The target is an LpdD-like chaperone-like domain-containing protein from Eubacteriales.

Target sequence: MDLEVKVGSAPCAVRLILTTTQGRGLCGFLTGGEAHVGGVAYAVPRPKSSGEGLIADLSTICGPGHKDVYAAQTVAKQLCLATNETVCICAGLHLDHASQAQIKEMMDNCTQAAQQAAEAYKKMGGQ

Starting minibinder sequence: SSAEERAALRRGFRRLIRKIEAKIREVERKYRKTGDKILLLDLRHLRQLLRWVKEEMNSPFALMIFEMAYEFYKEDYGDDFGIEDNN

Nothing here is measured: all structures and effects on binding are computed predictions.

## Positions 42 and 56

Do the binder mutations p.Asp42Tyr and p.Glu56Ala do anything to predicted binding? Yes, together they weaken it greatly.

Both sit in the binder's second helix. Asp42 forms a salt bridge with target Arg46 and a hydrogen bond with Ser49, while binder Glu56 hydrogen-bonds to target Tyr70. The mutant cannot be placed reliably on the target, so its contacts are unknown. Losing the acidic groups is a plausible cause, but neither mutation can be singled out. The starting sequence remains the working design.

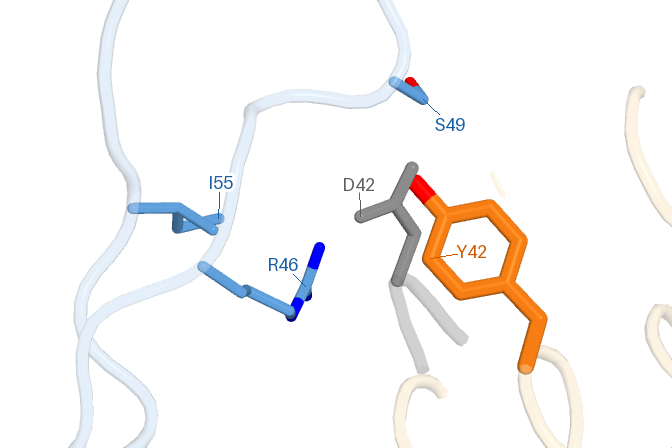
The p.Asp42Tyr mutation, overlaid on the earlier pose, with the old side chain gray, the new one orange and target Arg46, Ser49 and Ile55 blue. Dashes in these pictures mark polar contacts in a single prediction; the text counts only contacts that most of the models share.

## Positions 52 and 61

Would p.Trp52Gln with p.Phe61Tyr be a gain or a loss for binding? A predicted gain.

In the binder's second helix, Gln52 keeps tryptophan's contact with target Tyr70 and adds a hydrogen bond to Gln73. In the following loop, binder Tyr61 still lies against target Lys67 but trades Tyr70 for Ile103. New hydrogen bonds also link binder Arg44 to the target's Leu58 backbone, and the backbone of binder Pro60 to target Gln100. Better polar pairing may contribute, though this mutant cannot divide the credit. Both mutations enter the working design.

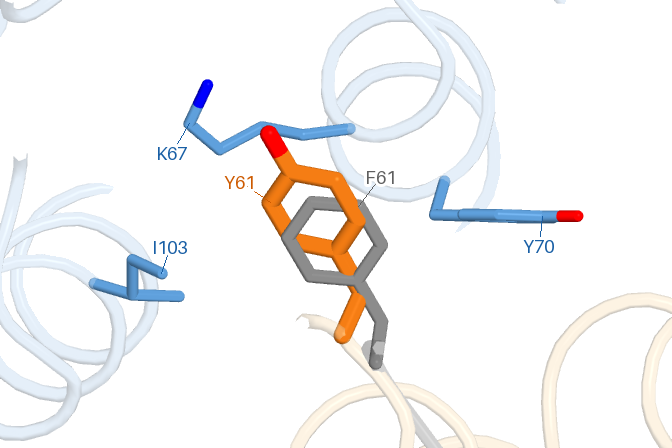
The p.Phe61Tyr mutation beside target Lys67, Tyr70 and Ile103.

## Positions 55 and 65

True or false: relative to the working design, p.Glu55Arg with p.Ile65Val would favor binding? True, according to the prediction.

Binder Glu55, in the second helix, only grazes target Tyr70, whereas the longer arginine rests against target His66. In the binder's third helix, Val65 preserves isoleucine's contact with target Tyr70. The added reach to His66 could explain the improvement, but the mutations are not tested separately. Both are carried forward.

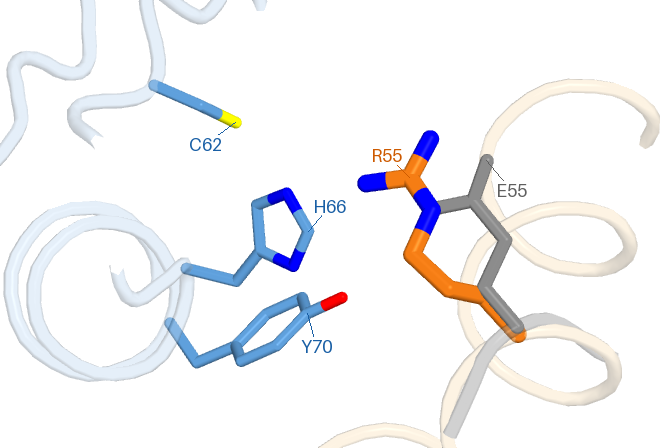
The p.Glu55Arg mutation with target Cys62, His66 and Tyr70.

## Position 63

How does p.Leu63Ile change binding to the target? It leaves predicted binding about as it is.

Leu63, in the binder's third helix, brushes target Gln100, and isoleucine sits more closely against it. Rearranging a hydrocarbon side chain beside a polar residue apparently offers little. The working design keeps leucine.

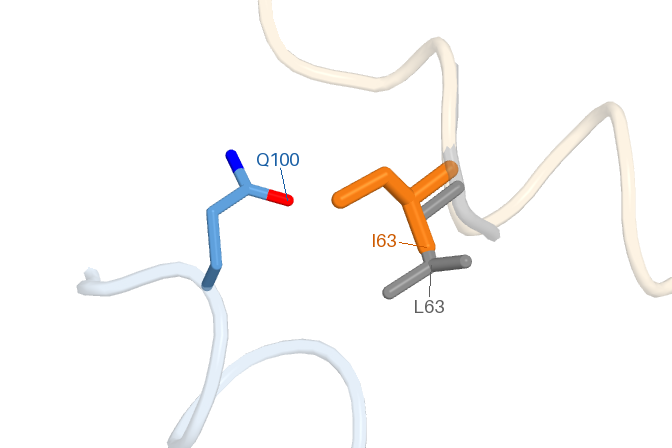
The p.Leu63Ile mutation next to target Gln100.

## Positions 72 and 75

Is p.Phe72Tyr with p.Glu75Arg harmful or helpful to the complex? Harmful, as modelled.

In the binder's third helix, Phe72 nestles among target Leu58, Gln73, Thr74 and Lys77. Tyrosine keeps most of that packing and hydrogen-bonds to Thr74. Binder Arg75 retains glutamate's backbone hydrogen bond to target Lys48, but brings a positive charge close to that lysine. Repulsion may outweigh the added hydrogen bonds, although the tyrosine could also be responsible. Neither mutation is kept.

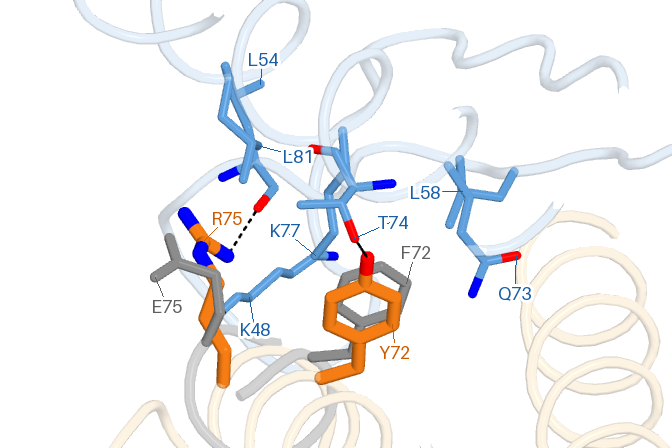
The p.Phe72Tyr and p.Glu75Arg mutations among target Lys48, Leu58, Gln73, Thr74, Lys77 and Leu81.

## Position 72

Does p.Phe72Leu do anything to binding at all? Not really, it is predicted to be neutral.

The smaller leucine still touches target Lys77 but gives up the ring's packing against Leu58, Gln73 and Thr74. Meanwhile, binder Glu75 gains a salt bridge to target Lys77, and binder Tyr77 meets target Ile55. These adjustments may offset the loss. Phe72 stays in the working design.

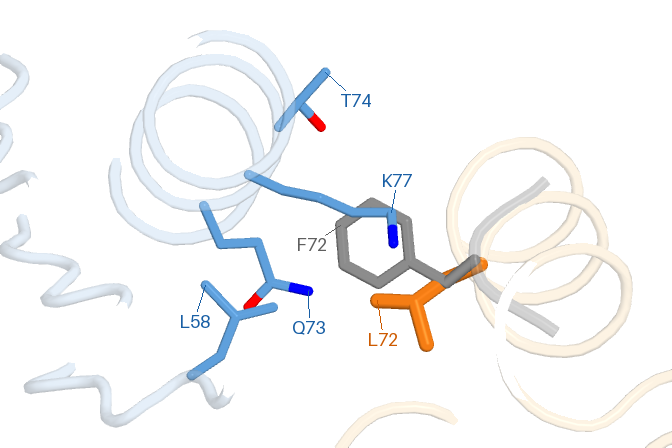
The p.Phe72Leu mutation with target Leu58, Gln73, Thr74 and Lys77.

## Positions 45 and 72

Would p.His45Arg with p.Phe72Leu be a gain or a loss for binding? A computed loss.

His45, in the binder's second helix, lies against target Ile55, while arginine leans on Leu58 of the same strand. Binder Leu72 now only skims the patch that phenylalanine covers. Since p.Phe72Leu alone is roughly neutral, the likely cause is the arginine, by itself or in combination with the leucine. The pair is dropped.

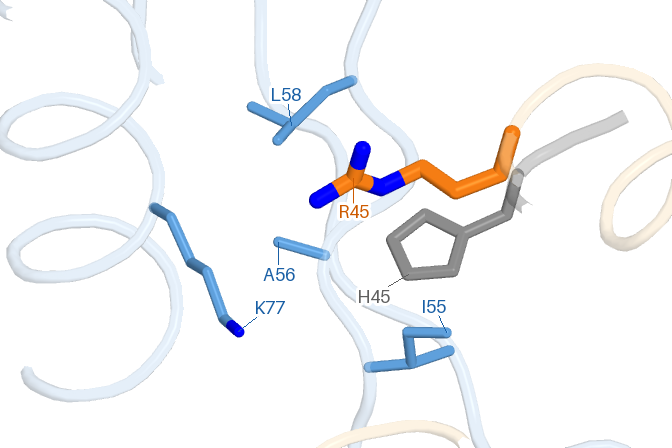
The p.His45Arg mutation near target Ile55, Ala56, Leu58 and Lys77.

## Position 76

True or false: p.Asp76Glu would favor binding to the target? False; it is predicted to disfavor binding strongly.

Asp76, in the binder's third helix, touches target Ile55, forms a salt bridge with Lys77 and hydrogen-bonds through its backbone to Lys48. Glutamate keeps the packing and the salt bridge but loses the backbone bond. The charge is unchanged, so the extra methylene group probably fits poorly here, though the contacts hardly account for so large an effect. Asp76 is retained.

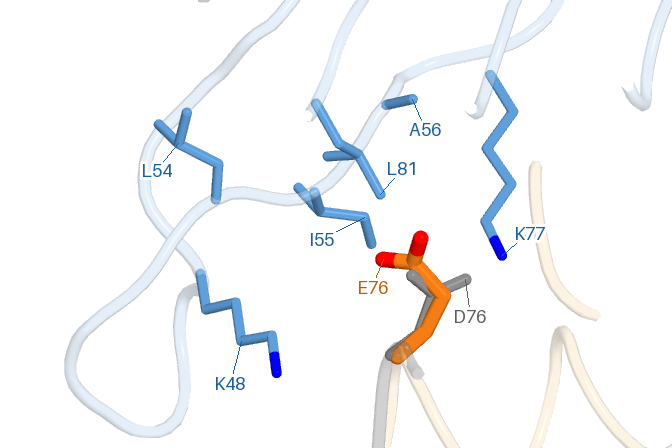
The p.Asp76Glu mutation among target Lys48, Ile55, Lys77 and Leu81.

## Positions 55 and 64

How do p.Arg55Val and p.Met64Gly together change binding? They erode predicted binding severely.

Met64 extends from the binder's third helix to target Lys67, Tyr70, Ile103 and Met107, and binder Arg55 rests on target His66. Neither replacement holds a lasting contact with the target. Glycine leaves a largely hydrophobic patch uncovered and tends to destabilize helices, which makes it a reasonable suspect, but valine may share the blame. The working design is unchanged.

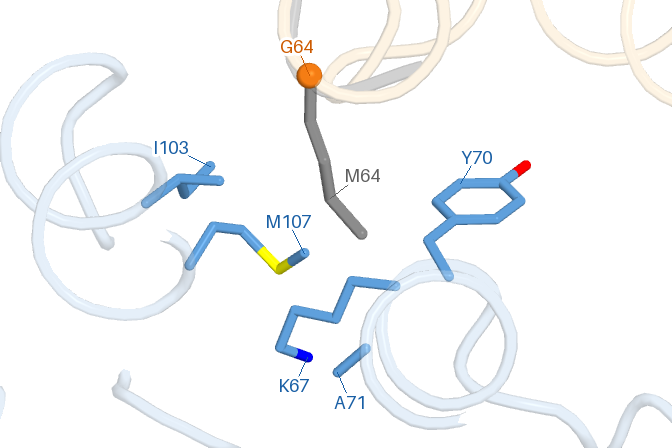
The p.Met64Gly mutation facing target Lys67, Tyr70, Ile103 and Met107.

## Position 75

Is p.Glu75Pro harmful or helpful to the complex? Very harmful, in the prediction.

Binder Glu75 lies along target Lys77 and Leu81. Proline loses that packing, though it keeps the backbone hydrogen bond to target Lys48. Its neighbor, binder Asp76, loses its own bond to that lysine. Proline lacks the amide hydrogen that a helix relies on, so it may distort this part of the third helix. The mutation is discarded.

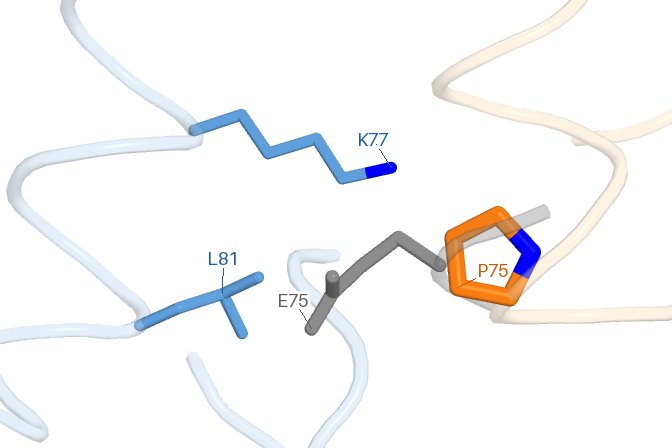
The p.Glu75Pro mutation beside target Lys77 and Leu81.

## Position 64

Does p.Met64Thr do anything to predicted binding? Yes, it weakens it.

Threonine still reaches target Met107, but no longer meets Lys67, Tyr70 or Ile103 as the binder's methionine does. A short side chain bearing a hydroxyl is probably a poor match for this mostly nonpolar surface between target helices. The working design keeps Met64.

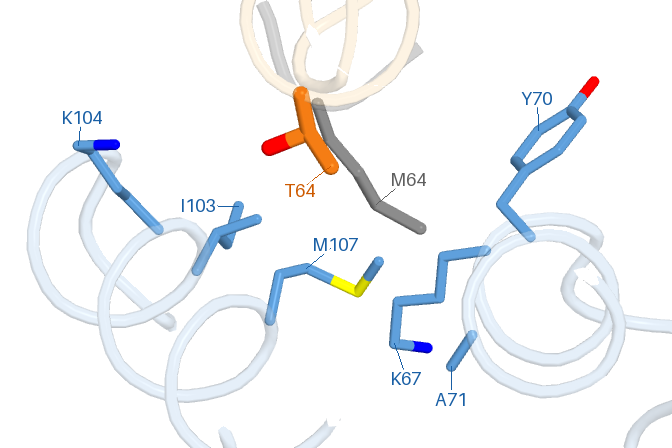
The p.Met64Thr mutation with target Lys67, Tyr70, Ile103 and Met107.

## Position 73

Would p.Tyr73Phe be a gain or a loss for binding? Neither one, as computed.

Tyr73, in the binder's third helix, has no persistent contact with the target, and neither does phenylalanine. Some contacts shift elsewhere, but the missing hydroxyl has no target partner to lose, which may be why it matters so little. Tyrosine stays.

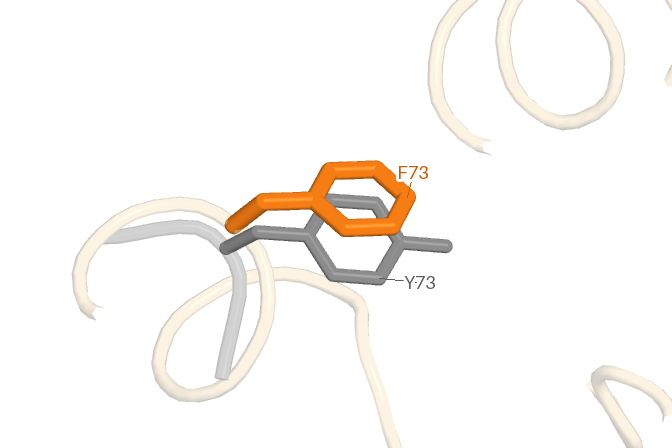
The p.Tyr73Phe mutation, with no target residue near enough to draw.

## Position 45

True or false: relative to the working design, p.His45Asn would favor binding? True; predicted binding improves.

Binder His45 rests against target Ile55. Asparagine instead hydrogen-bonds to Asp57 on the same target strand, and binder Leu41 also comes into contact with that aspartate. A compact amide is a good donor to a carboxylate, and this pairing plausibly seats the second helix better along the strand. Asn45 joins the working design.

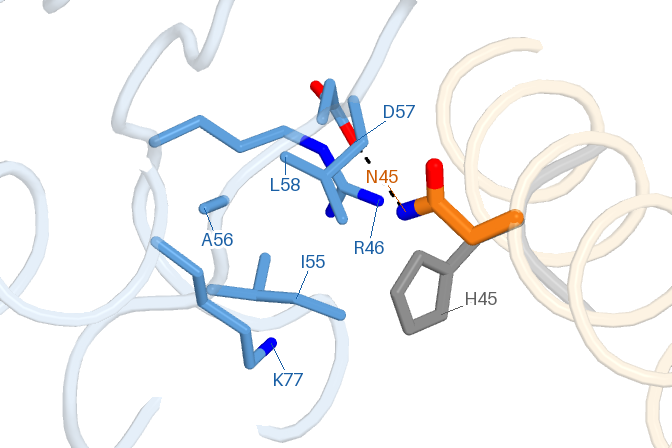
The p.His45Asn mutation near target Arg46, Ile55, Asp57 and Leu58.

## Positions 55 and 56

How do p.Arg55Met and p.Glu56Arg together change binding? They are expected to erode it.

Binder Arg55 by now only brushes target His66 and Tyr70, and methionine makes no stable contact. Binder Arg56 hydrogen-bonds to those same residues, just as Glu56 does, while binder Leu41 loses touch with target Asp57. With so much preserved despite a charge reversal, the contacts do not clearly explain the decline. Neither mutation is adopted.

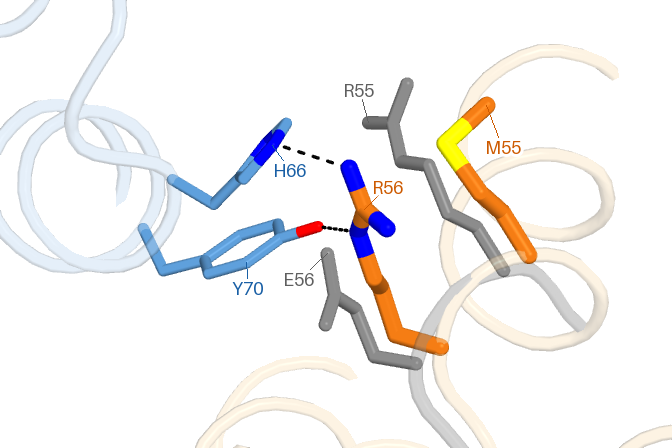
The p.Arg55Met and p.Glu56Arg mutations beside target His66 and Tyr70.

## Position 52

Is p.Gln52Trp harmful or helpful to the complex? Very harmful, by prediction.

This mutant restores the binder's original residue. Tryptophan lies against target Tyr70 and Gln73 and hydrogen-bonds to Tyr70, but gives up glutamine's hydrogen bond to Gln73. The site seems to prefer a slim amide to a bulky ring. Because position 52 changes alone here, the result also suggests that glutamine contributes to the earlier gain made alongside Tyr61. Gln52 remains.

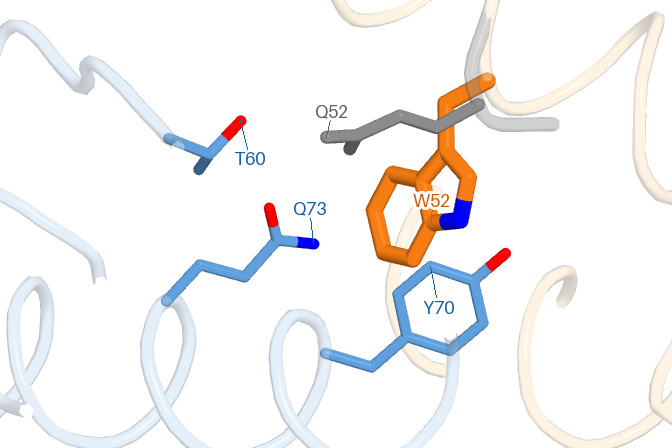
The p.Gln52Trp mutation with target Thr60, Tyr70 and Gln73.

## Position 76 again

Does p.Asp76Tyr do anything to binding at all? Yes, it sharply weakens predicted binding.

Tyrosine spreads over target Lys48, Ile55, Lys77 and Leu81, but loses aspartate's salt bridge to Lys77 and its backbone hydrogen bond to Lys48. Broader packing apparently cannot replace these polar links. Taken with the glutamate mutant, this suggests that both negative charge and short length matter. The binder keeps Asp76.

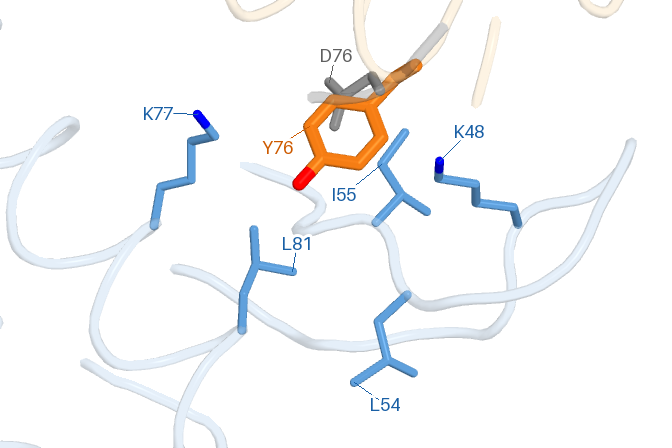
The p.Asp76Tyr mutation among target Lys48, Ile55, Lys77 and Leu81.

## Positions 64 and 67

Would p.Met64Val with p.Glu67Gln be a gain or a loss for binding? Neither one; predicted binding is about the same.

Binder Val64 lets go of target Lys67 and Tyr70, but holds Ile103 and Met107 and adds Lys104. Further along the third helix, binder Gln67 loses glutamate's salt bridge to target Lys104. Valine resembles threonine in size yet is tolerated in this pair, hinting that nonpolar character matters more than length at position 64. Neither mutation is carried forward.

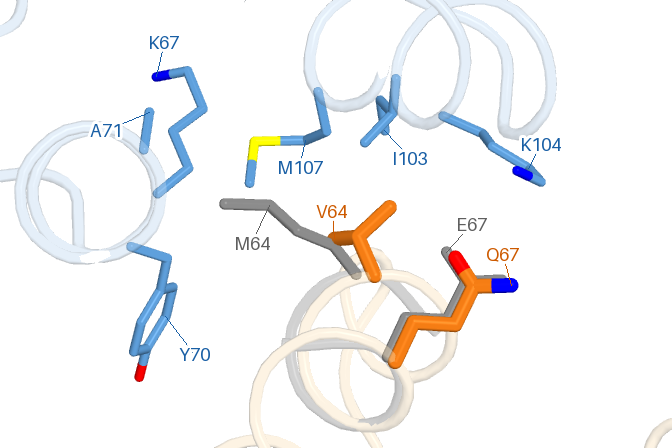
The p.Met64Val and p.Glu67Gln mutations with target Lys67, Tyr70, Ile103, Lys104 and Met107.

## Position 67

True or false: p.Glu67Gln alone would favor binding? False; modelled binding is essentially unaffected.

The salt bridge from binder Glu67 to target Lys104 gives way to a glancing contact. Such bridges can be worth little when water solvates the separate charges nearly as well. The result also suggests that valine in the previous mutant is roughly neutral by itself. The working design keeps Glu67.

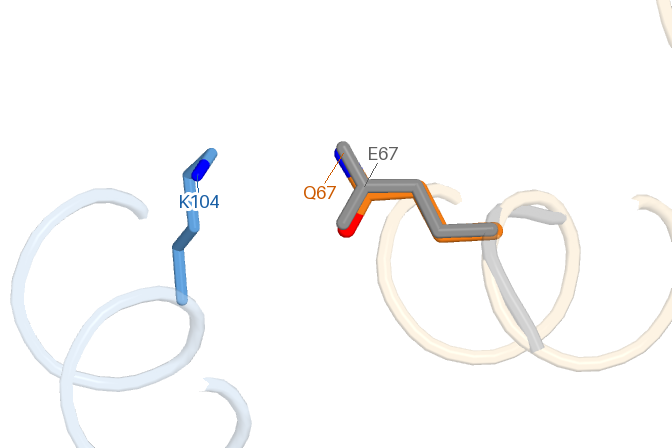
The p.Glu67Gln mutation next to target Lys104.

## What the target wants

The best design overall carries p.His45Asn, p.Trp52Gln, p.Glu55Arg, p.Phe61Tyr and p.Ile65Val. It is predicted to bind far better than the starting design, and its interface is modelled with confidence.

Final sequence: SSAEERAALRRGFRRLIRKIEAKIREVERKYRKTGDKILLLDLRNLRQLLRQVKREMNSPYALMVFEMAYEFYKEDYGDDFGIEDNN

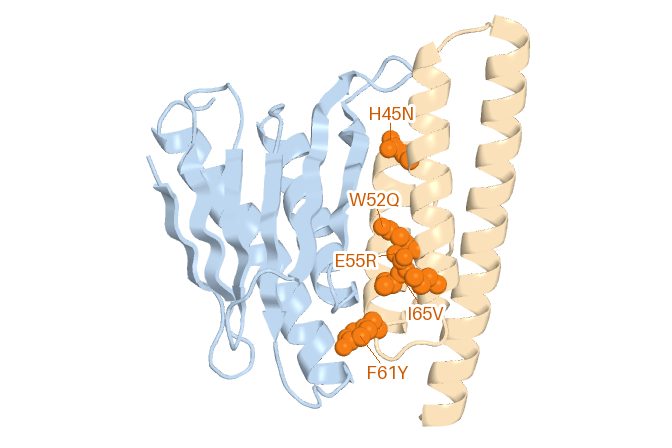
The whole final complex, with the target pale blue, the binder pale orange and the side chains that differ from the start as orange spheres.

Along the binder's second helix, the predictions favor well-placed polar groups. The clearest cases are the amides of Asn45 and Gln52, which hydrogen-bond to target Asp57 and Gln73, respectively. Binder Arg44 and Gln48 bond to the target's Leu58 backbone, though neither is varied. The acids Asp42, facing target Arg46, and Glu56, facing target His66 and Tyr70, look worth keeping, but the evidence comes only from paired mutations. The same caution applies to binder Arg55, Tyr61 and Val65.

On the third helix, the predictions favor a nonpolar residue at binder position 64, methionine or valine, against target Ile103 and Met107. Position 72 accepts phenylalanine or, as a lone change, leucine. Position 76 appears to need the short, acidic aspartate beside target Lys48 and Lys77. Conservative changes at binder positions 63, 67 and 73 make little difference.

The binder residues to avoid, as predicted, are tryptophan at 52, threonine at 64, proline at 75, and glutamate or tyrosine at 76. Glycine at 64 and arginine at 45, 56 or 75 are suspect too, although each appears only with another mutation. Across these mutants, a suitable size and polarity seem to count for more than simply touching more of the target.